Side-chain changes in a minibinder for a Kyrpidia DUF3870 protein

Target, a DUF3870 domain-containing protein from Kyrpidia (possibly a single domain of it): MFRRVLNEPTGPWAEEHYVFAAGFAELPKGTTAYEAYRIVSFVMVVDSRTDIVVDAGFSFALPLTGEFVRSLVIGENVLDGLDAIQKKVRTRFLAPAQGALLQAVRSAFDRYREGKVQKQ

Starting minibinder, 87 residues: SKEEIDRLQKRVEELEEEVEGSEELLSMYHTLKALIRVIKLARRAPGGVGYEEDLKELEKIAKEQVKAFFKFVEEYRERRKESGLSN

Predicted structure:
């Protein structure tokens, strides 16, 4: 057994004030192979000192989709709620997964808020 | 683990050229790559409340979706053999 086994984060978000949150949602019923891939995941890294989203990812479809979703949520304050993100998604993410994305983001925001409350 | 996710990524990427002939398989392929990227992002951040549970859930979803992908690839291969259409 090695004395030092490191699974610690080594990227730009290694400091402890960066907090990870995930949200999950089901895709709408369809006729594609997506029925086997019914769960999508949205993840974000939040700076807990400011509650600002500093990185994000979405586990659906083309690589461009993940990069675009990231661009919509970075810089938003989690405690301000979803109104700004919802407006962006409804006008700028015109895809079958739009509803699932919004539900996954809401779930991740709720997860983050639950984590802040439990620390009290 | 990091090694497990890296192995899954390699196995999936080995099938890229084969699945390009199927819109459904190609879509599944890209969705798996996106999920793996999400897991790698999760590992680069320190945990919060529930971090380890969420990471385990992401890995569980990835393993289930990889299994489904390989099943659909095998079904695709069988259809090509039965029709006599290879490549």
């Amino acid at each position: 057994m090695f004395r030092r086994v490191l699974n610690e984060p080594t990227g730009p978000w290694a400091e402890e004030h960066y907090v990870f949150a995930a949200g999950f949602a089901e895709l709408p019923k369809g006729t594609t192979a997506y029925e086997a891939y019914r769960i999508v995941s949205f993840v974000m890294v939040v700076d807990s000192r400011t509650d600002i989203v500093v990185d994000a990812g979405f586990s659906f479809a083309l690589p461009l989709t993940g990069e675009f979703v990231r661009s919509l949520v970075i810089g938003e304050n989690v405690l301000d709620g979803l109104d700004a993100i919802q407006k962006k998604v409804r006008t700028r993410f015109l895809a079958p997964a739009q509803g699932a994305l919004l539900q996954a983001v809401r779930s991740a925001f709720d997860r983050y808020r639950e984590g802040k409350v439990q620390k009290q | 683990s990091k090694e497990e996710i890296d192995r899954l990524q390699k196995r999936v990427e080995e099938l890229e050229e084969e699945v390009e002939g199927s819109e459904e398989l190609l879509s599944m392929y890209h969705t798996l790559k996106a999920l793996i990227r999400v897991i790698k992002l999760a590992r680069r951040a320190p945990g919060g409340v529930g971090y380890e549970e969420d990471l385990k859930e992401l890995e569980k979803i990835a393993k289930e979706q990889v299994k489904a992908f390989f099943k659909f690839v095998e079904e695709y291969r069988e259809r090509r053999k039965e029709s006599g259409l290879s490549n």

The site centres on the target's strands, which present hydrophobic F20, F24, I39, V43 and V45. Around them lie target Y37 and R111, both in helices, and a loop carrying S59 to A61. The binder meets this surface with helix 2, helix 3 and the loop between them.

All structures and outcomes here are computed, with no measured affinity behind them. Each step mutates the template, meaning the best design so far, and is compared with it. Mutations always refer to the binder.

1. What does M28->V/H30->N/L58->A do? Prediction: The variant is much less likely to bind, by the model. In the template, M28 and H30 of helix 2 rest on target Y37 and P63, while L58 of helix 3 meets target F24. The variant cannot be placed reliably. All three side chains shrink, so lost packing is a plausible cause, though no single mutation can be blamed. The starting design remains the template.

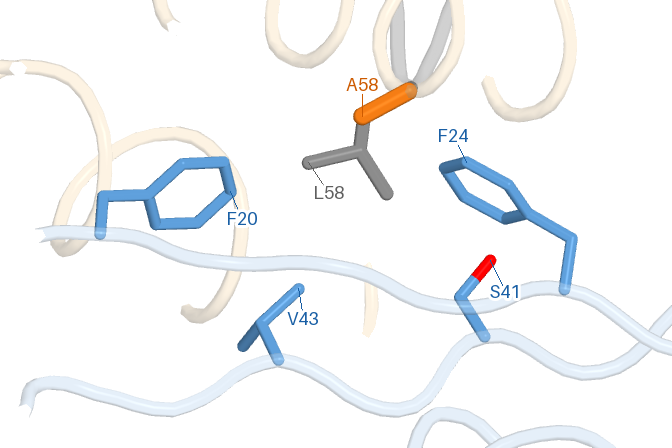
L58->A is shown near target F20, F24, S41 and V43, with the old side chain gray, the new one orange and target residues blue. Here and below, any dashes link polar atoms that lie close in one sampled model; the text goes by what most predictions agree on, which may be fewer bonds.

2. How does E24->W/V49->H/Q65->Y fare? Prediction: The set is predicted to be severely damaging and is dropped. Binder E24 has no stable partner, loop residue V49 touches target G115 and Q118, and Q65 in helix 3 hydrogen-bonds with target Y37 and the I39 backbone. No dependable complex emerges afterwards. Tyrosine may be unable to reproduce the glutamine's bonding geometry, but the other new rings could also interfere.

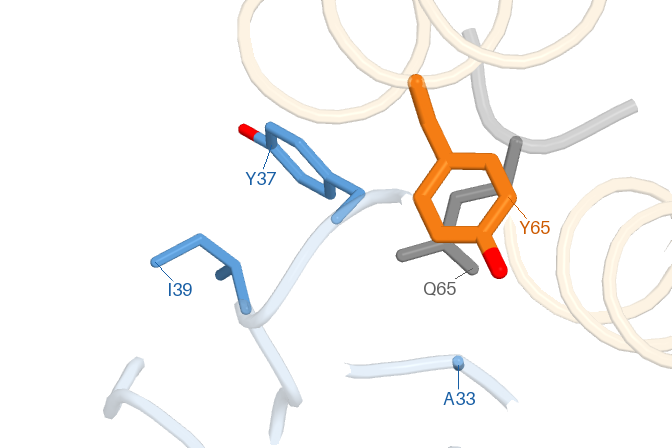
Q65->Y is shown with target A33, Y37 and I39.

3. What follows from L35->F alone? Prediction: The modelled interaction gets far weaker, so leucine stays. Binder L35, in helix 2, lies against target S59, and with phenylalanine there the binder has no well-defined position. Both residues are hydrophobic, which suggests that the larger, rigid ring is the problem.

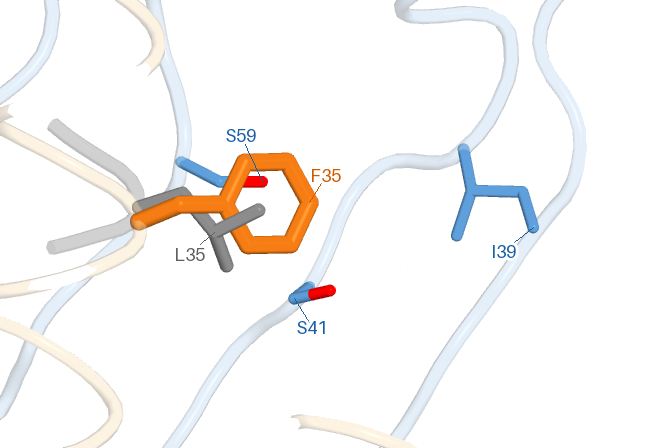
L35->F appears beside target I39, S41 and S59.

4. What is the effect of M28->L/R37->I? Prediction: This variant is predicted to bind more tightly and becomes the template. Binder L28 keeps methionine's contact with target Y37, adds a backbone hydrogen bond to it, and reaches target T32 and A36. Binder Q65 loses its own backbone bond to that tyrosine. Leucine may fit this edge more snugly, but binder position 37 could also contribute, despite making no consistent contact before or after.

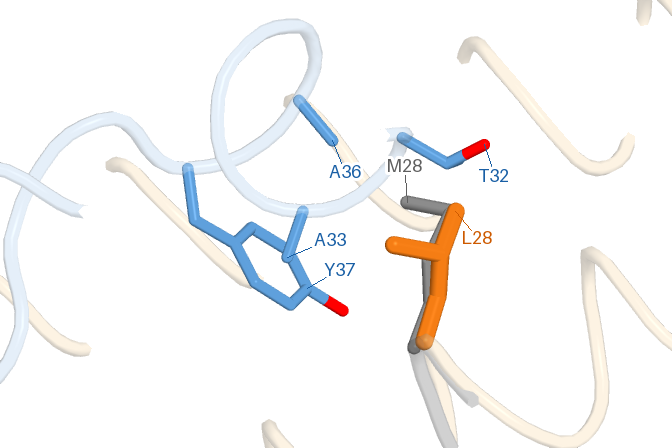
M28->L is drawn with target T32, A33, A36 and Y37.

5. How does E53->Q compare? Prediction: The mutation is predicted to improve binding and is carried forward. In helix 3, binder E53 forms a salt bridge with target R111, whereas neutral glutamine only grazes it. The contacts do not explain the gain, but this particular charge pair appears dispensable.

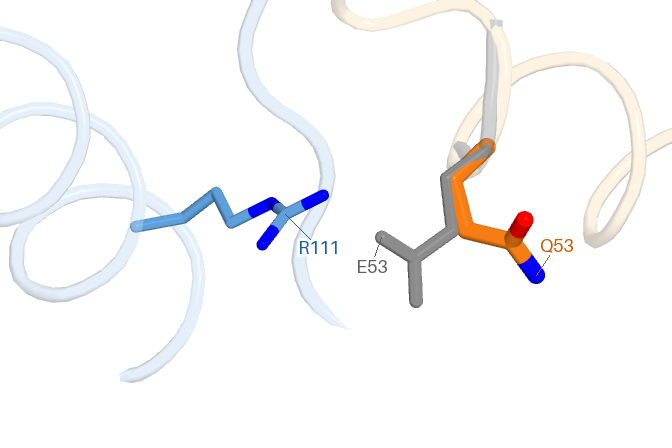
E53->Q is shown beside target R111.

6. What happens with A45->V? Prediction: It is predicted to impair binding greatly, and the template keeps alanine. This binder loop residue touches target F20 and V45, and valine adds target W13. Elsewhere, binder L28 loses its contact with target T32 and its hydrogen bond to target Y37, and binder F72 leaves target A36. Extra bulk in the loop may, in this template, loosen the other end of the interface.

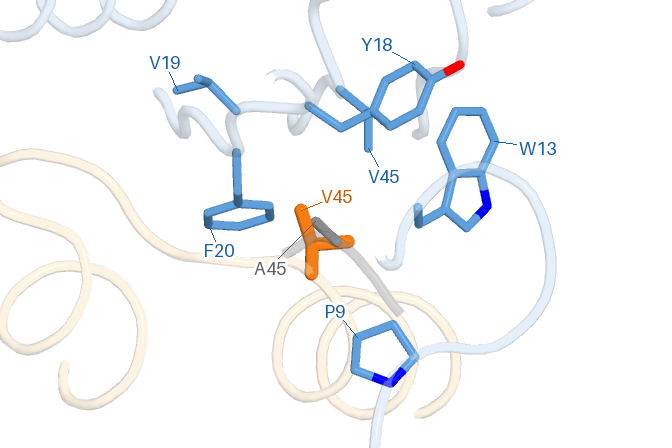
A45->V appears among target P9, W13, Y18, V19, F20 and V45.

7. What comes of R44->M/E57->K/L58->A? Prediction: The variant is predicted to bind much more weakly and is set aside. Binder R44 shares a backbone hydrogen bond with target W13, binder E57 touches target F24, and binder L58 covers target F20, F24 and V43. No trustworthy arrangement remains after mutation. As in step 1, alanine probably leaves that hydrophobic patch underfilled, although it again comes with other mutations.

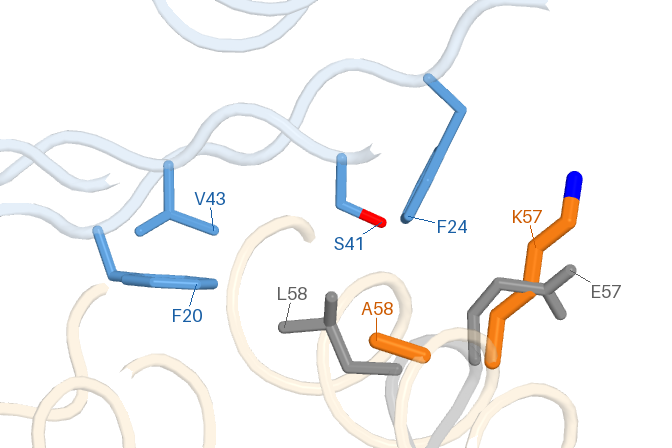
L58->A/E57->K is overlaid on the template's pose, with target F20, F24, S41 and V43.

8. How does the binder respond to Y29->F/L32->S/A68->K? Prediction: The modelled interaction gets much weaker, leaving the template unchanged. All three positions adjoin target Y37: binder Y29 and L32 brush it from helix 2, and A68 sits against it from helix 3. The variant's placement is uncertain. A long, charged lysine might crowd the ring, or serine might undermine packing between the binder's helices.

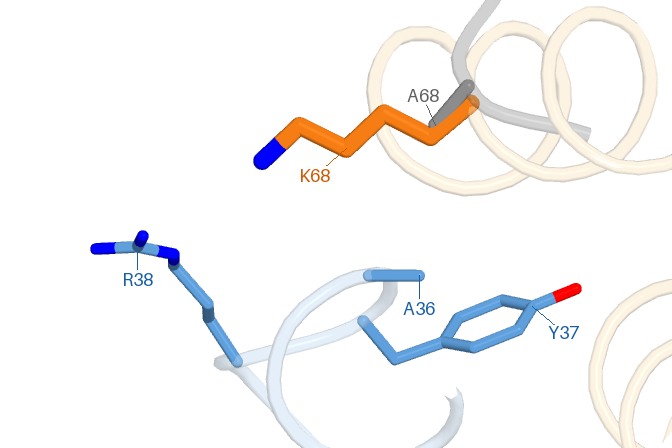
A68->K is shown with target A36, Y37 and R38.

9. What does L35->Y/P46->W/Q65->D bring? Prediction: By the model, this variant is far less likely to bind, and it is not kept. Binder L35 and P46 contact target S59 and A14, while binder Q65 bonds to the backbone of target I39. The variant finds no convincing fit. A ring at position 35 echoes step 3, and aspartate lacks glutamine's reach and hydrogen-bond donor, but neither effect is separated from that of the bulky tryptophan.

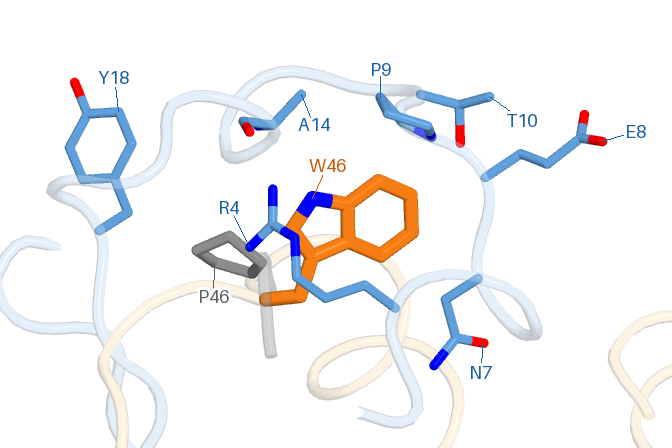
P46->W is drawn near target R4, N7, P9, A14 and Y18.

10. Where does E24->Q/R44->M rank? Prediction: The pair is predicted to be highly damaging, so the template stands. Within helix 2, binder E24 now touches target T32, and binder R44 bonds to target W13. The mutated binder cannot be positioned with confidence. Since the W13 bond uses only backbone atoms, which methionine also has, the contacts offer no clear explanation.

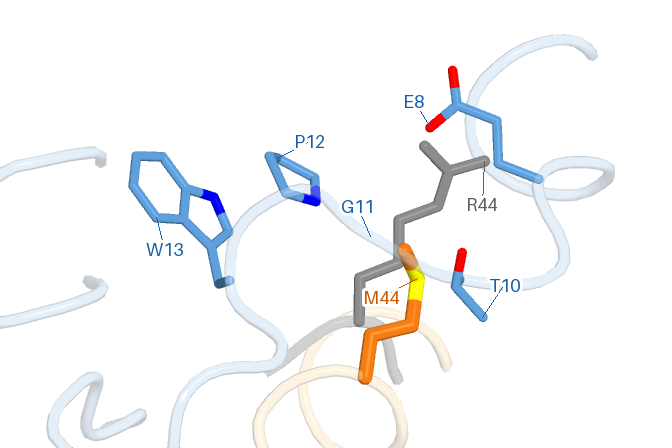
R44->M appears with target E8, T10, G11, P12 and W13.

11. What results from T31->F/Y51->F/Q65->M? Prediction: These mutations are predicted to impair binding severely and are discarded. Binder T31 and Q65 both lie against target Y37 and hydrogen-bond to the target backbone, at A61 and I39 respectively. Binder Y51 meets target F20. The variant yields no reliable complex. Each mutation removes a polar group, so the binder may lose bonds that hold it in register.

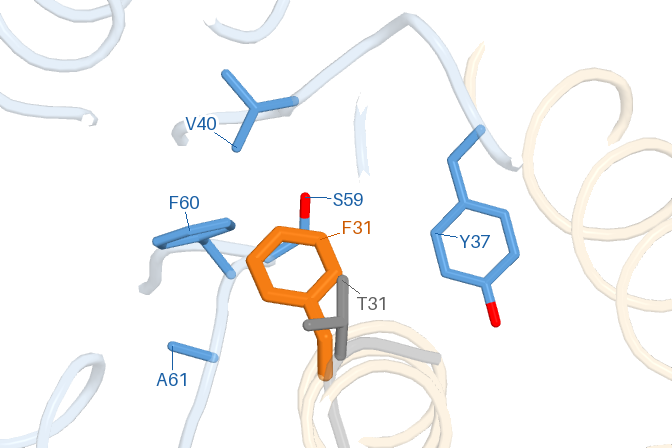
T31->F is overlaid on the template's pose, with target Y37, V40, S59, F60 and A61.

12. How does V38->N/R43->Y/A45->V fare? Prediction: The combination is predicted to be advantageous and becomes the template. Binder N38, in helix 2, retains target V43 and G57 but gives up F58 and S59, while binder position 43 has no regular partner either way. The new loop valine adds target Y18 and V19. Binder H30, V49 and Q65 also gain contacts, and L28 loses some. Since A45->V alone does badly in step 6, one or both companions presumably let the valine settle differently against the strand.

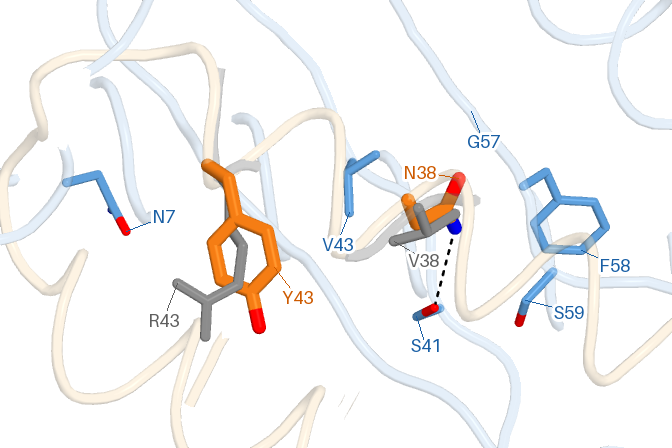
V38->N/R43->Y is shown with target N7, S41, V43, G57, F58 and S59.

13. What is the effect of T31->S/A34->L/P46->D? Prediction: The variant is predicted to bind far more weakly and is passed over. Binder S31 preserves the bond to the target A61 backbone, and binder L34 adds target P63 to its S59 contact. However, D46 loses proline's contact with target A14, the binder shifts, and its V45 and V49 part from target V19 and G115. Losing proline's rigidity or adding bulk at position 34 could drive that movement.

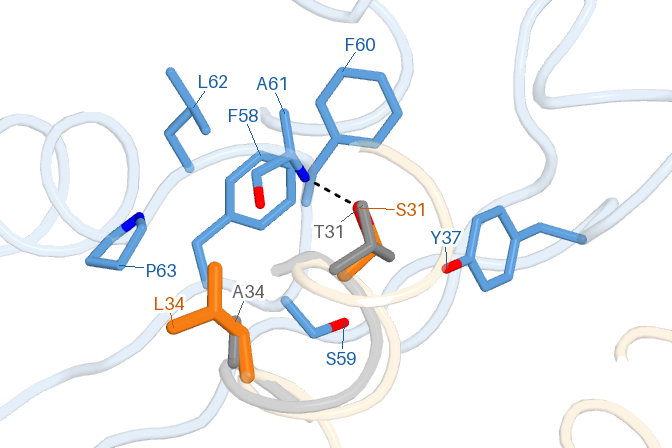
T31->S/A34->L appears beside target Y37, S59, F60, A61 and P63.

14. What happens with L28->I/N38->W/L41->Y? Prediction: The modelled interaction gets weaker, and the template is retained. The new rings on helix 2 spread from the target's strands onto its N7 to W13 loop, bonding to the backbone at N7 and P12. Meanwhile the binder moves: its position 28 loses target Y34, its D54 leaves target A22, and its Q65 loses hydrogen bonds to target A36 and Y37. The added contacts seem not to repay those displaced.

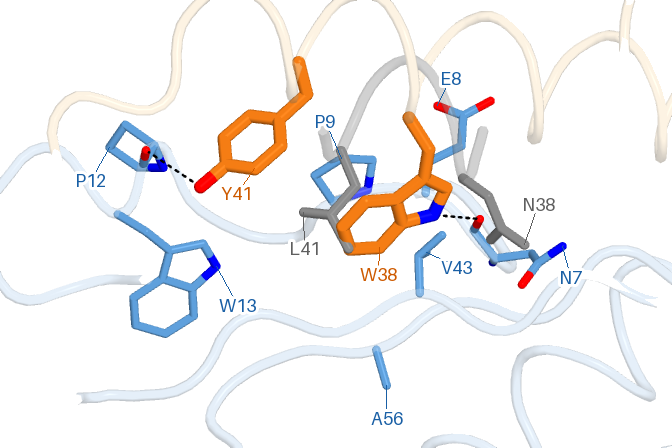
N38->W/L41->Y is drawn with target N7, E8, P9, P12, W13, V43 and A56.

15. What does Q65->L do by itself? Prediction: It is predicted to be very damaging, so glutamine stays. Binder Q65 both packs and hydrogen-bonds with target A36 and Y37. Leucine keeps only the packing against Y37, and the binder changes position. Its side chain cannot bond to the target backbone, which suggests that the glutamine amide anchors helix 3, in keeping with steps 2, 9 and 11.

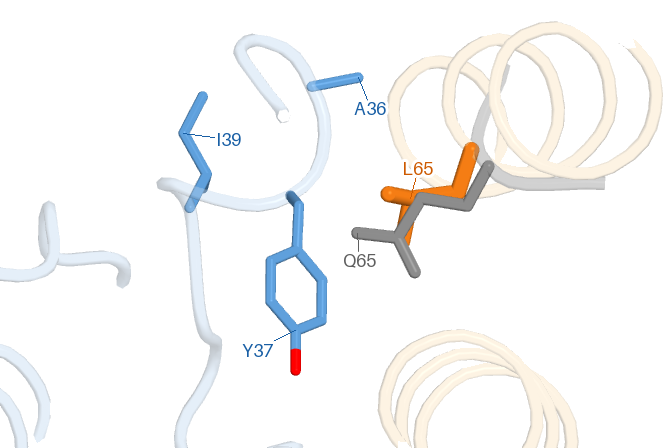
Q65->L is shown near target A36, Y37 and I39.

16. How does L28->M/T31->F/F72->R compare? Prediction: The model makes this variant less likely to bind, and it is not adopted. Binder F31 spreads across target L27, Y37 and S59 to A61, but forfeits threonine's hydrogen bond to the A61 backbone. Binder positions 28 and 72 both lose target Y34, with the arginine only skimming target A36. Either the missing bond or the lost aromatic packing could account for the decline.

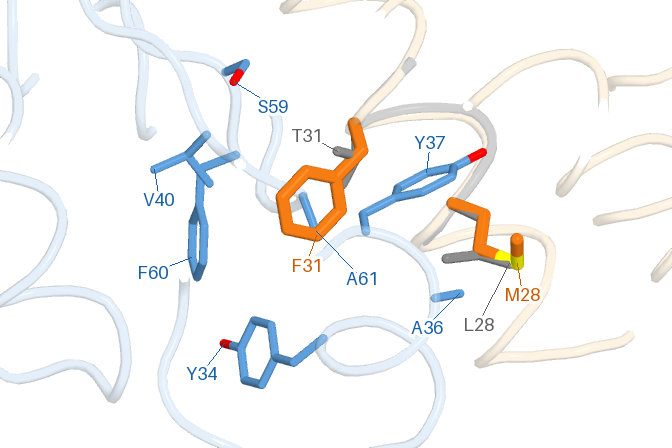
T31->F/L28->M appears with target Y34, A36, Y37, S59, F60 and A61.

17. What comes of L28->M/R44->S/V66->S? Prediction: The set is predicted to improve binding and passes into the template. Binder M28 keeps target Y37 but not Y34. Binder S44, like the arginine it replaces, only brushes the target loop around W13, and binder position 66 has no lasting contact in either form. Binder H30 gains target A61, and binder L41 gains target A56. Helix 2 may sit better, though the responsible mutation is unresolved.

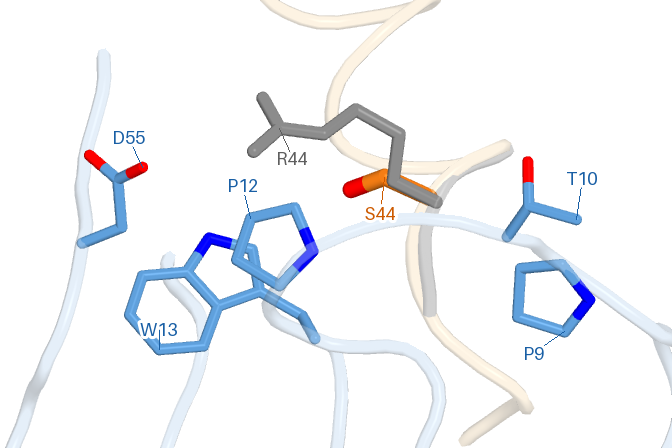
R44->S is drawn beside target P9, T10, P12, W13 and D55.

18. What follows from A42->Q? Prediction: The variant is much less likely to bind, by the model, so alanine stays. Binder A42, in helix 2, sits against target F20, and glutamine leaves the complex without a credible arrangement. A longer, polar side chain probably has no room where a methyl group meets the ring.

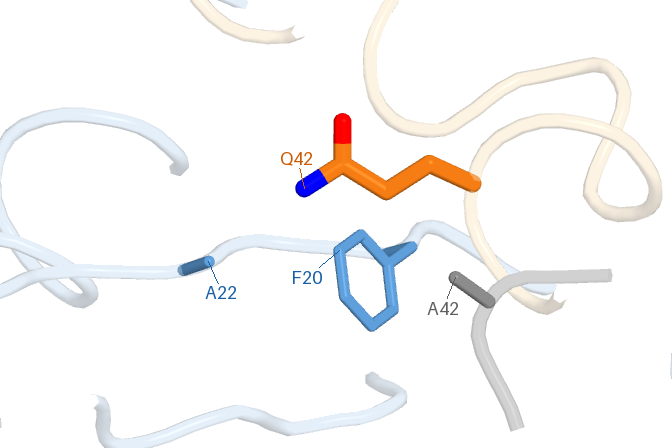
A42->Q is shown with target F20 and A22.

The best design overall comes from step 17 and is predicted to bind much more tightly than the start. It carries R37->I/V38->N/R43->Y/R44->S/A45->V/E53->Q/V66->S, with position 28 back at methionine.

Its sequence: SKEEIDRLQKRVEELEEEVEGSEELLSMYHTLKALIINIKLAYSVPGGVGYEQDLKELEKIAKEQSKAFFKFVEEYRERRKESGLSN

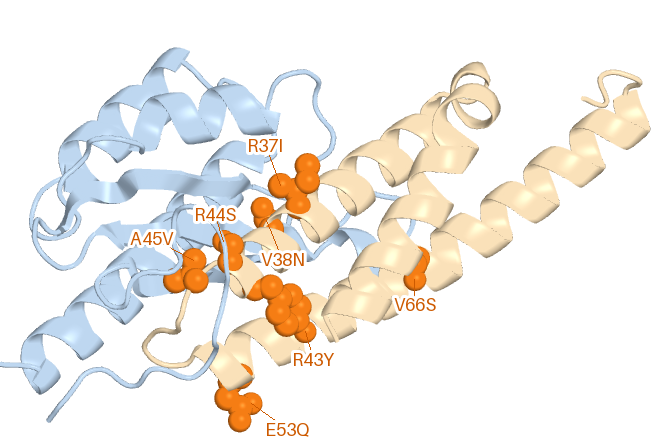
The whole final complex shows the target in pale blue and the binder in pale orange, with side chains that differ from the start as orange spheres.

What does this target want from a binder? The predictions favor compact hydrophobic packing across its strands. In the confidently modelled final complex, binder A42, V45, Y51 and L58 surround target F20, while binder L58 and I61 cover target F24. Binder L35 rests on target S59, and binder L41 on target V45, D55 and A56. Valine at binder position 45 is favored only in the company of N38 and Y43, and in the final complex that asparagine hydrogen-bonds to target S41.

At the edges, the predictions favor well-placed polar groups. Binder T31 and Q65 bond to the target backbone at A61 and A36, and binder D54 pairs with target R111, while neighbouring binder position 53 does better as glutamine than as glutamate. Methionine or leucine at binder position 28 suits target Y37.

The clearest things to avoid, by the model, are an aromatic ring at binder position 35, a long polar side chain at 42 and loss of the amide at 65. Shrinking binder L58, replacing P46 and placing large rings at 31, 38 or 41 also look unfavorable, although that evidence comes only from combined mutations.